The starting design is an antibody Fv directed at dodecin from Halobacteria. It sits across a helix, the loop that follows it and the neighboring strands. All structures and binding effects here come from computation rather than measurement.

Target: MGETIKVIELVGTSTDSWEDAAQNALNDADELLENLSGIEIESQTADIEDGQIERYKTTVHVAFALQDR

Starting design: VH: EVQLLESGGGLVQPGGSLRLSCAASGFTFSSYAMSWVRQAPGKGLEWVSAINKGGDKTYYADSVKGRFTISRDNSKNTLYLQMNSLRAEDTAVYYCVKGDPSVILLLSDDENSWGRGTTVTVSS VL: QSVLTQPPSVSEAPGQRVTIACSGSSSNINTELLSWYQQLPGKAPTLLIYYDDERASGVSDRFSGSKSGTSASLAISGLQSEDEADYYCAAVDIPGKKVVFGGGTKVTVL

HC marks heavy-chain residues and LC light-chain residues; unmarked residues belong to the target. Numbering runs sequentially along each chain.

CDR-H3 pairs its backbone with L32 and E34 and lays side chains against L32, L33, F64 and L66. CDR-H2 meets E31, while the light chain reaches the strands at K6, I8 and L10 and the helix at D28, E31 and L32. Each round mutates the parent, the best design so far.

## Round 1

Problem: Is LC I94→P a predicted improvement over the parent?

Solution: No, it is a step backward. In CDR-L3, isoleucine rests against L10, D28 and L32. Proline keeps the leucines but loses D28, suggesting that it fills this space between strand and helix less well.

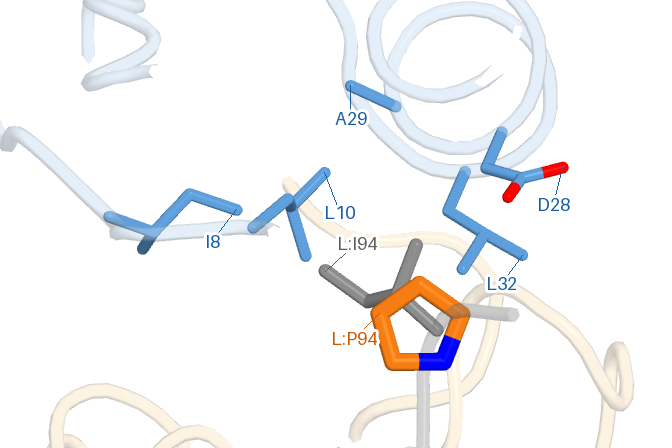
LC I94→P near L10, D28 and L32, with the old side chain gray, the new one orange and target residues blue. In every panel, a dashed line is a polar contact in that particular model; the description keeps to bonds found in a majority of the models.

## Round 2

Problem: Is LC P95→R predicted to strengthen or weaken binding?

Solution: It is predicted to weaken it. This CDR-L3 proline only grazes L10 and D28. Arginine brushes V11 and D28 without forming a salt bridge, so it may surrender proline's rigidity for little return.

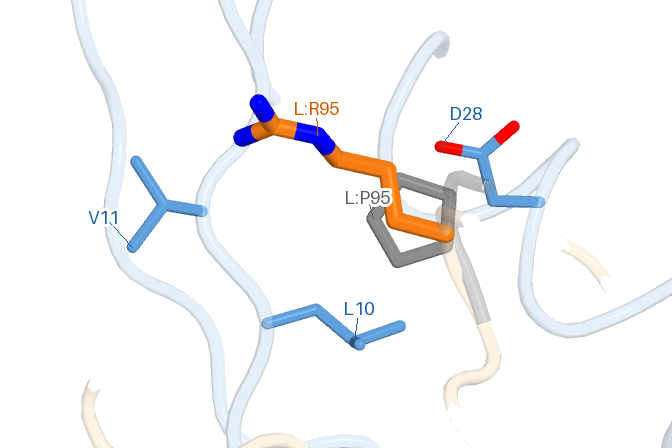
LC P95→R near L10, V11 and D28.

## Round 3

Problem: Is the HC S102→Y variant predicted to bind more strongly?

Solution: Yes, it appears to. Tyrosine preserves this CDR-H3 position's hydrogen bonds to the backbones of E34 and Q67 and its contact with L66, and adds packing against Q67. The ring probably covers surface that serine leaves open. This variant becomes the parent.

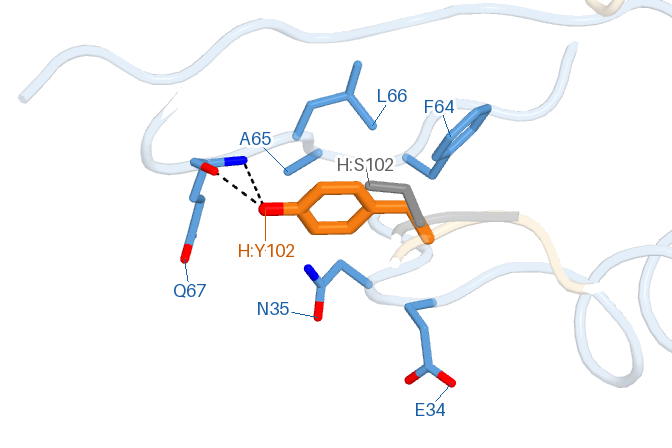
HC S102→Y near E34, L66 and Q67.

## Round 4

Problem: Do HC L105→F and LC N30→L together improve on the parent?

Solution: No, the prediction is a large step backward. In CDR-H3, phenylalanine meets L32 just as leucine does. In CDR-L1, asparagine lies against I8 and hydrogen-bonds to the E9 backbone, whereas leucine's side chain cannot make that bond and merely skims E9. LC E32 also leaves I8. These losses are plausible causes, but neither mutation is tested alone.

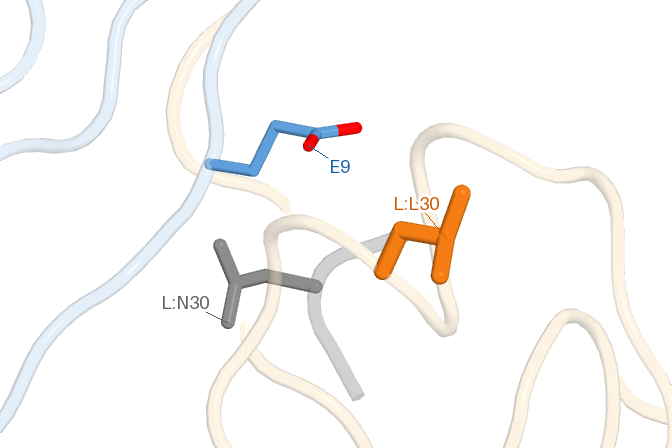
LC N30→L near E9, with the old binder superimposed on the new pose.

## Round 5

Problem: Is HC L106→F expected to strengthen or weaken binding?

Solution: It is expected to weaken it. Neither side chain at this CDR-H3 position touches the target consistently, so the contacts offer no explanation.

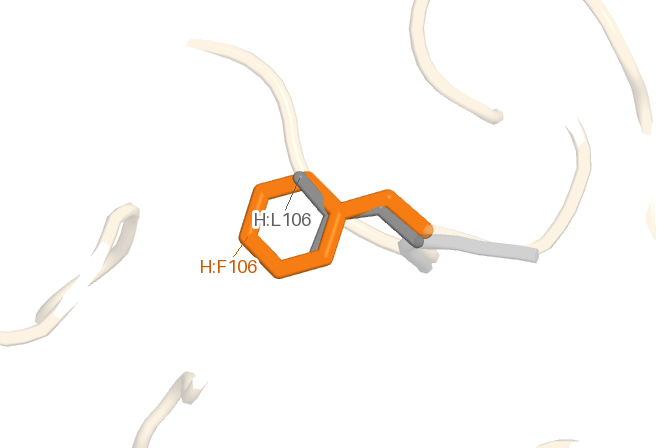
HC L106→F, with no target residue close enough to draw.

## Round 6

Problem: Is the HC V103→I variant predicted to bind more strongly?

Solution: No, it appears to bind far more weakly. In CDR-H3, valine nestles against L33 and F64. Isoleucine keeps only L33, and neighboring HC Y102 loses its L66 contact and its bond to the Q67 backbone. The extra methylene may crowd a snug site.

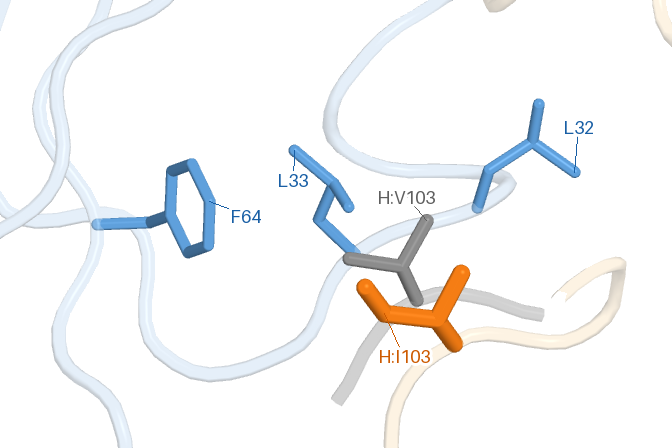
HC V103→I near L32, L33 and F64.

## Round 7

Problem: Is LC Y51→G a predicted improvement over the parent?

Solution: No, it is a major setback. This CDR-L2 tyrosine spreads across K6, F64, L66 and R69. Glycine offers only a backbone hydrogen bond to K6, and HC Y102 loses its bond to Q67. A new salt bridge from HC D100 to R69 apparently cannot replace the ring.

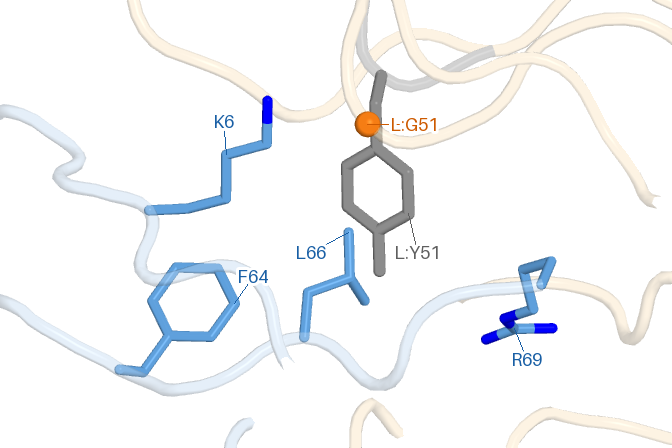
LC Y51→G near K6, F64, L66 and R69.

## Round 8

Problem: Is LC Y51→A predicted to strengthen or weaken binding?

Solution: It is predicted to weaken it. Alanine scarcely reaches K6 and L66, while HC Y102 slips off L66 and HC V103 off F64. Both small replacements fall short, suggesting that tyrosine covers the strands and also helps seat CDR-H3.

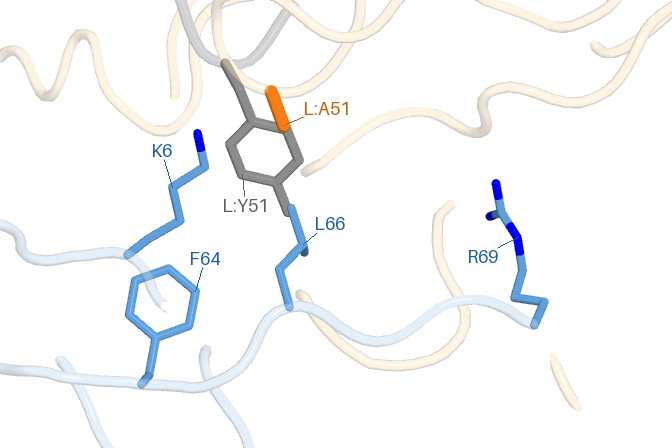
LC Y51→A near K6, F64, L66 and R69.

## Round 9

Problem: Is the HC Y102→E variant predicted to bind more strongly?

Solution: No, it appears to bind more weakly. Glutamate keeps the bonds to the E34 and Q67 backbones and gains a salt bridge to R69, but trades packing on L66 for packing on E34. Losing the ring and placing a negative charge beside acidic E34 may outweigh the bridge.

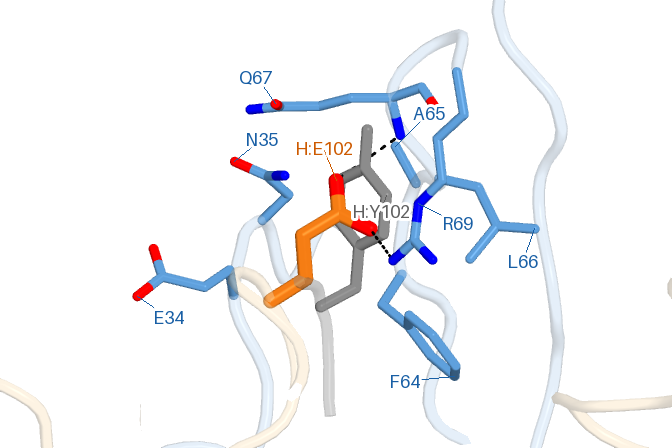
HC Y102→E near E34, L66, Q67 and R69.

## Round 10

Problem: Do HC N52→K and HC L107→F together improve on the parent?

Solution: Yes, they are a predicted improvement. In CDR-H2, asparagine has no lasting target contact, while lysine reaches E31, lying against it and hydrogen-bonding to its backbone. Position HC 107 in CDR-H3 makes no stable contact either way. Elsewhere, LC L33 gains F64 and LC K97 gains L32. A long, positive side chain should suit the acidic helix, though the credit cannot be divided. Both mutations carry forward.

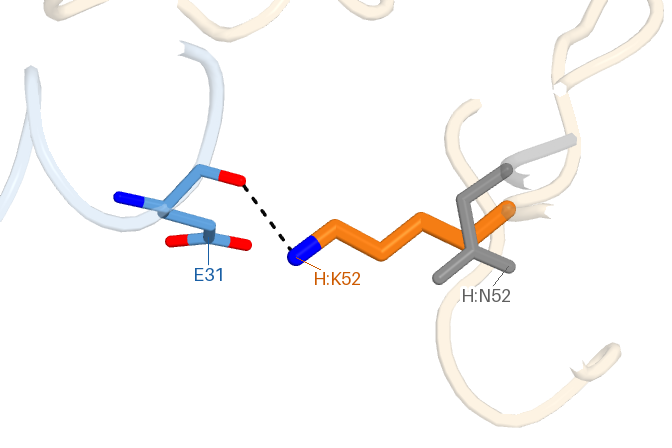
HC N52→K near E31.

## Round 11

Problem: Are HC Y59→R and LC L33→G together predicted to strengthen or weaken binding?

Solution: They are predicted to weaken it greatly. In the parent, the CDR-H2 tyrosine hydrogen-bonds to E31 and rests on E31 and L32, while the CDR-L1 leucine covers I8 and F64. The variant cannot be placed reliably on the target, so its contacts are unknown and neither mutation can be singled out.

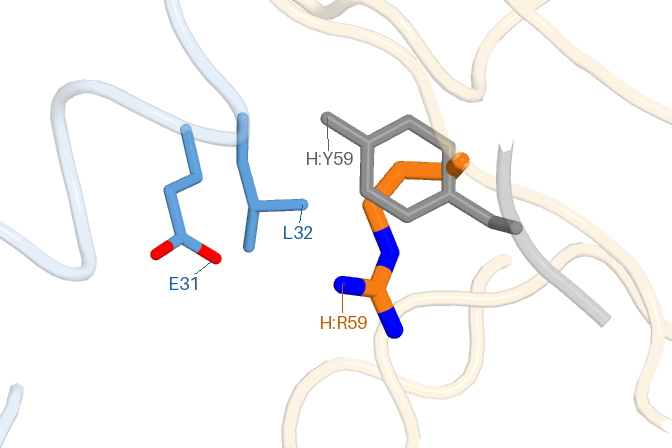
HC Y59→R near E31 and L32.

## Round 12

Problem: Is the variant with HC K57→T and HC Y59→H predicted to bind more strongly?

Solution: No, it appears to bind much more weakly. Threonine hardly reaches E31, giving up lysine's salt bridge. Histidine still sits on E31 and L32 but lacks tyrosine's hydrogen bond. Together these CDR-H2 changes loosen the polar hold on E31, the likely cause.

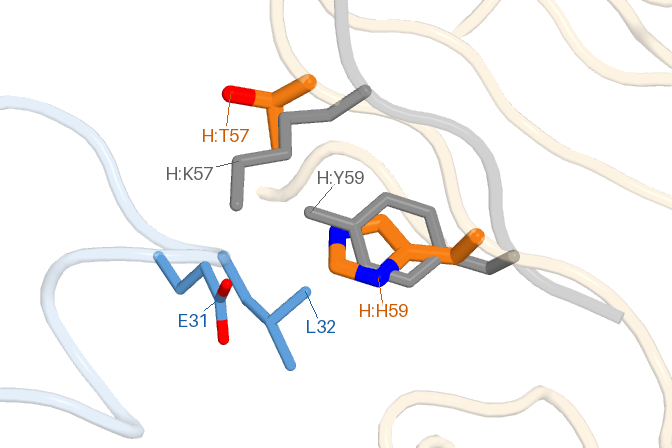
HC K57→T and HC Y59→H near E31 and L32.

## Round 13

Problem: Is LC L33→W a predicted improvement over the parent?

Solution: No, it is a long step backward. Tryptophan keeps I8 and F64 and also reaches the target's own L33, but HC Y59 shifts its hydrogen bond from the E31 side chain to the backbone. The bulky ring may disturb the fit despite touching more of the target.

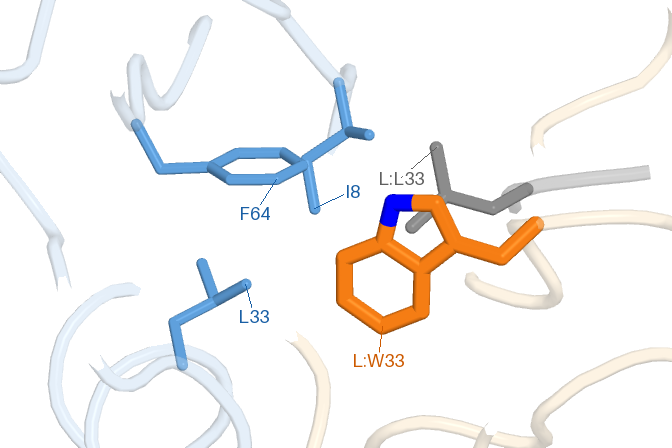
LC L33→W near the target's I8, L33 and F64.

## Round 14

Problem: Is HC Y102→H predicted to strengthen or weaken binding?

Solution: Neither; predicted binding stays about the same. Histidine retains the L66 contact and the bonds to the E34 and Q67 backbones. Since serine and glutamate both trail tyrosine, a flat ring may be what matters. The parent keeps tyrosine.

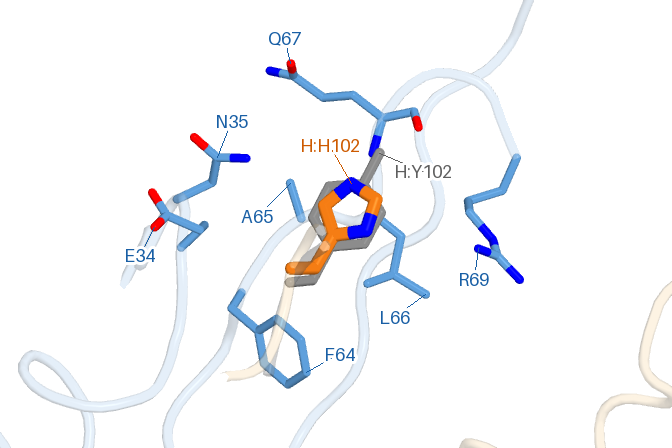
HC Y102→H near E34, L66 and Q67.

## Round 15

Problem: Is the LC I94→F variant predicted to bind more strongly?

Solution: Yes, it appears to bind more strongly. Phenylalanine keeps L10, D28 and L32 and extends to I8, A29 and L33, apparently filling a hydrophobic pocket between strand and helix. CDR-L1 also settles onto L10 and V11, although that shift accompanies round 14 too, without benefit. This variant becomes the parent.

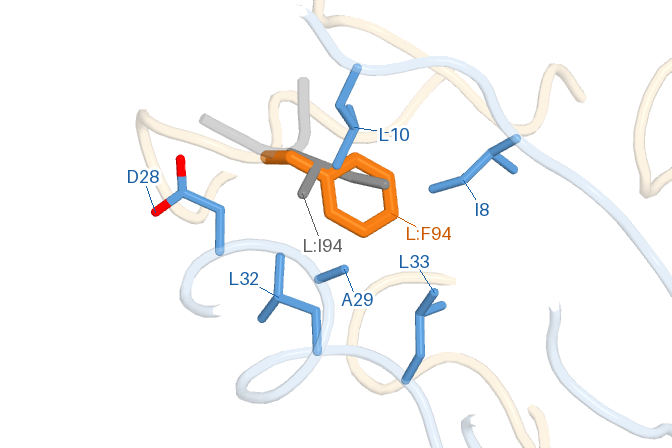
LC I94→F near I8, L10, D28, A29, L32 and L33.

## Round 16

Problem: Does HC V103→I improve on the current parent?

Solution: No, it is a predicted step backward. This time isoleucine keeps both L33 and F64, so lost contacts do not explain the result. Falling short on both parents suggests that valine's smaller shape fits better.

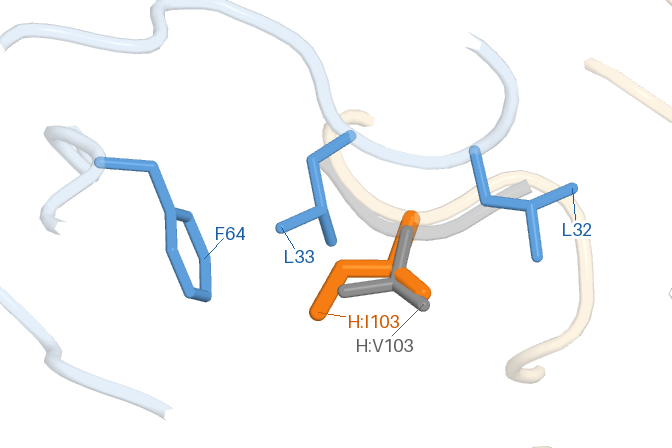
HC V103→I near L32, L33 and F64.

## Round 17

Problem: Is LC F94→L expected to strengthen or weaken binding?

Solution: It is expected to weaken it sharply. Leucine holds L10 and L32 but gives up I8, D28, A29 and L33, and CDR-L1 withdraws from L10 and V11. Hydrophobicity alone seems insufficient, as proline, isoleucine and leucine all reach less of this pocket than phenylalanine.

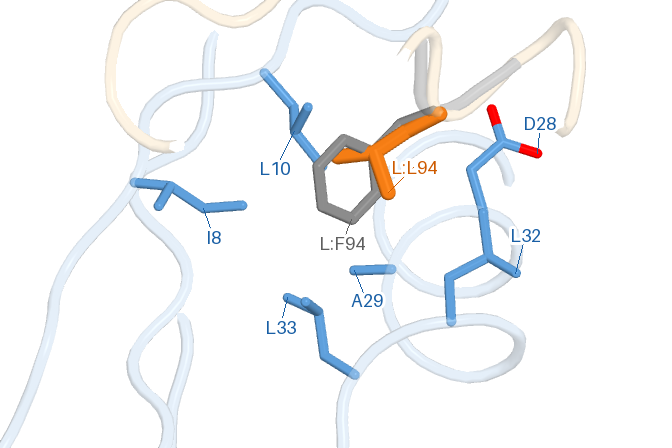
LC F94→L near I8, L10, D28, A29, L32 and L33.

## Round 18

Problem: Is the variant with HC Y102→S and HC L105→G predicted to bind more strongly?

Solution: No, it appears to bind more weakly. Serine preserves the hydrogen bonds and the L66 contact but loses tyrosine's packing against F64 and Q67. Glycine leaves L32. Round 3 suggests that serine bears some of the cost; glycine's share is unknown.

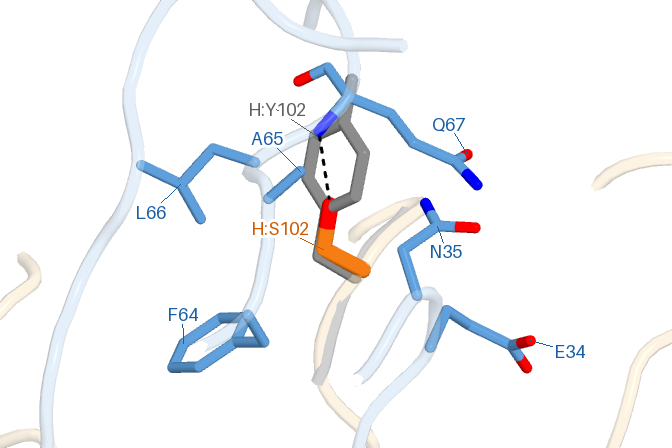
HC Y102→S near E34, F64, L66 and Q67.

## The resulting design

The best design overall comes from round 15 and carries HC N52→K, HC S102→Y, HC L107→F and LC I94→F. It is predicted to bind far better than the starting design, with a confidently modelled interface.

Final design: VH: EVQLLESGGGLVQPGGSLRLSCAASGFTFSSYAMSWVRQAPGKGLEWVSAIKKGGDKTYYADSVKGRFTISRDNSKNTLYLQMNSLRAEDTAVYYCVKGDPYVILLFSDDENSWGRGTTVTVSS VL: QSVLTQPPSVSEAPGQRVTIACSGSSSNINTELLSWYQQLPGKAPTLLIYYDDERASGVSDRFSGSKSGTSASLAISGLQSEDEADYYCAAVDFPGKKVVFGGGTKVTVL

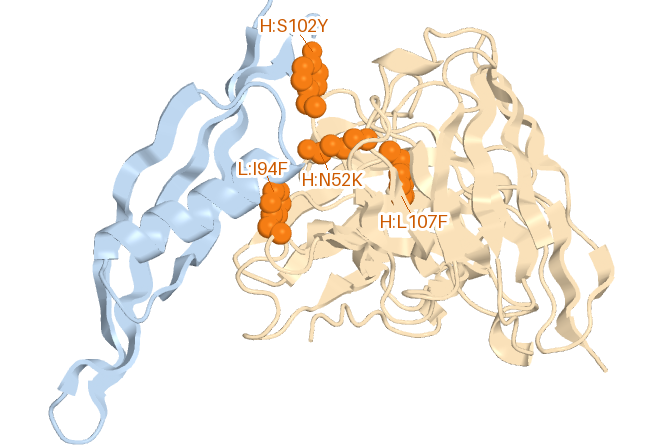
The final complex, with the target pale blue, the binder pale orange and side chains that differ from the start as orange spheres.

## What this target wants

The predictions favor aromatic rings at particular sites: phenylalanine at LC 94 between L10 and the helix, tyrosine at LC 51 over K6 and L66, and tyrosine or histidine at HC 102 beside L66 and Q67. Nearby, they prefer moderate size, with valine at HC 103 and leucine at LC 33 against F64. CDR-H3 backbone bonds to L32 and E34 run through both the starting and final designs.

At the acidic helix, the favored design offers positive charges and hydrogen-bond donors: HC K52, HC K57 and HC Y59 around E31, and LC K97 at D28. It also keeps LC N30 bonded to the strand backbone. Support for these comes from paired mutations or contacts alone, so it is less direct.

The predictions disfavor shrinking LC Y51 or LC F94, enlarging HC V103 or LC L33, placing glutamate at HC 102, and introducing LC R95 or HC F106. Salt bridges to R69 appear in several variants predicted to bind more weakly, and seem a poor substitute for well-fitted packing.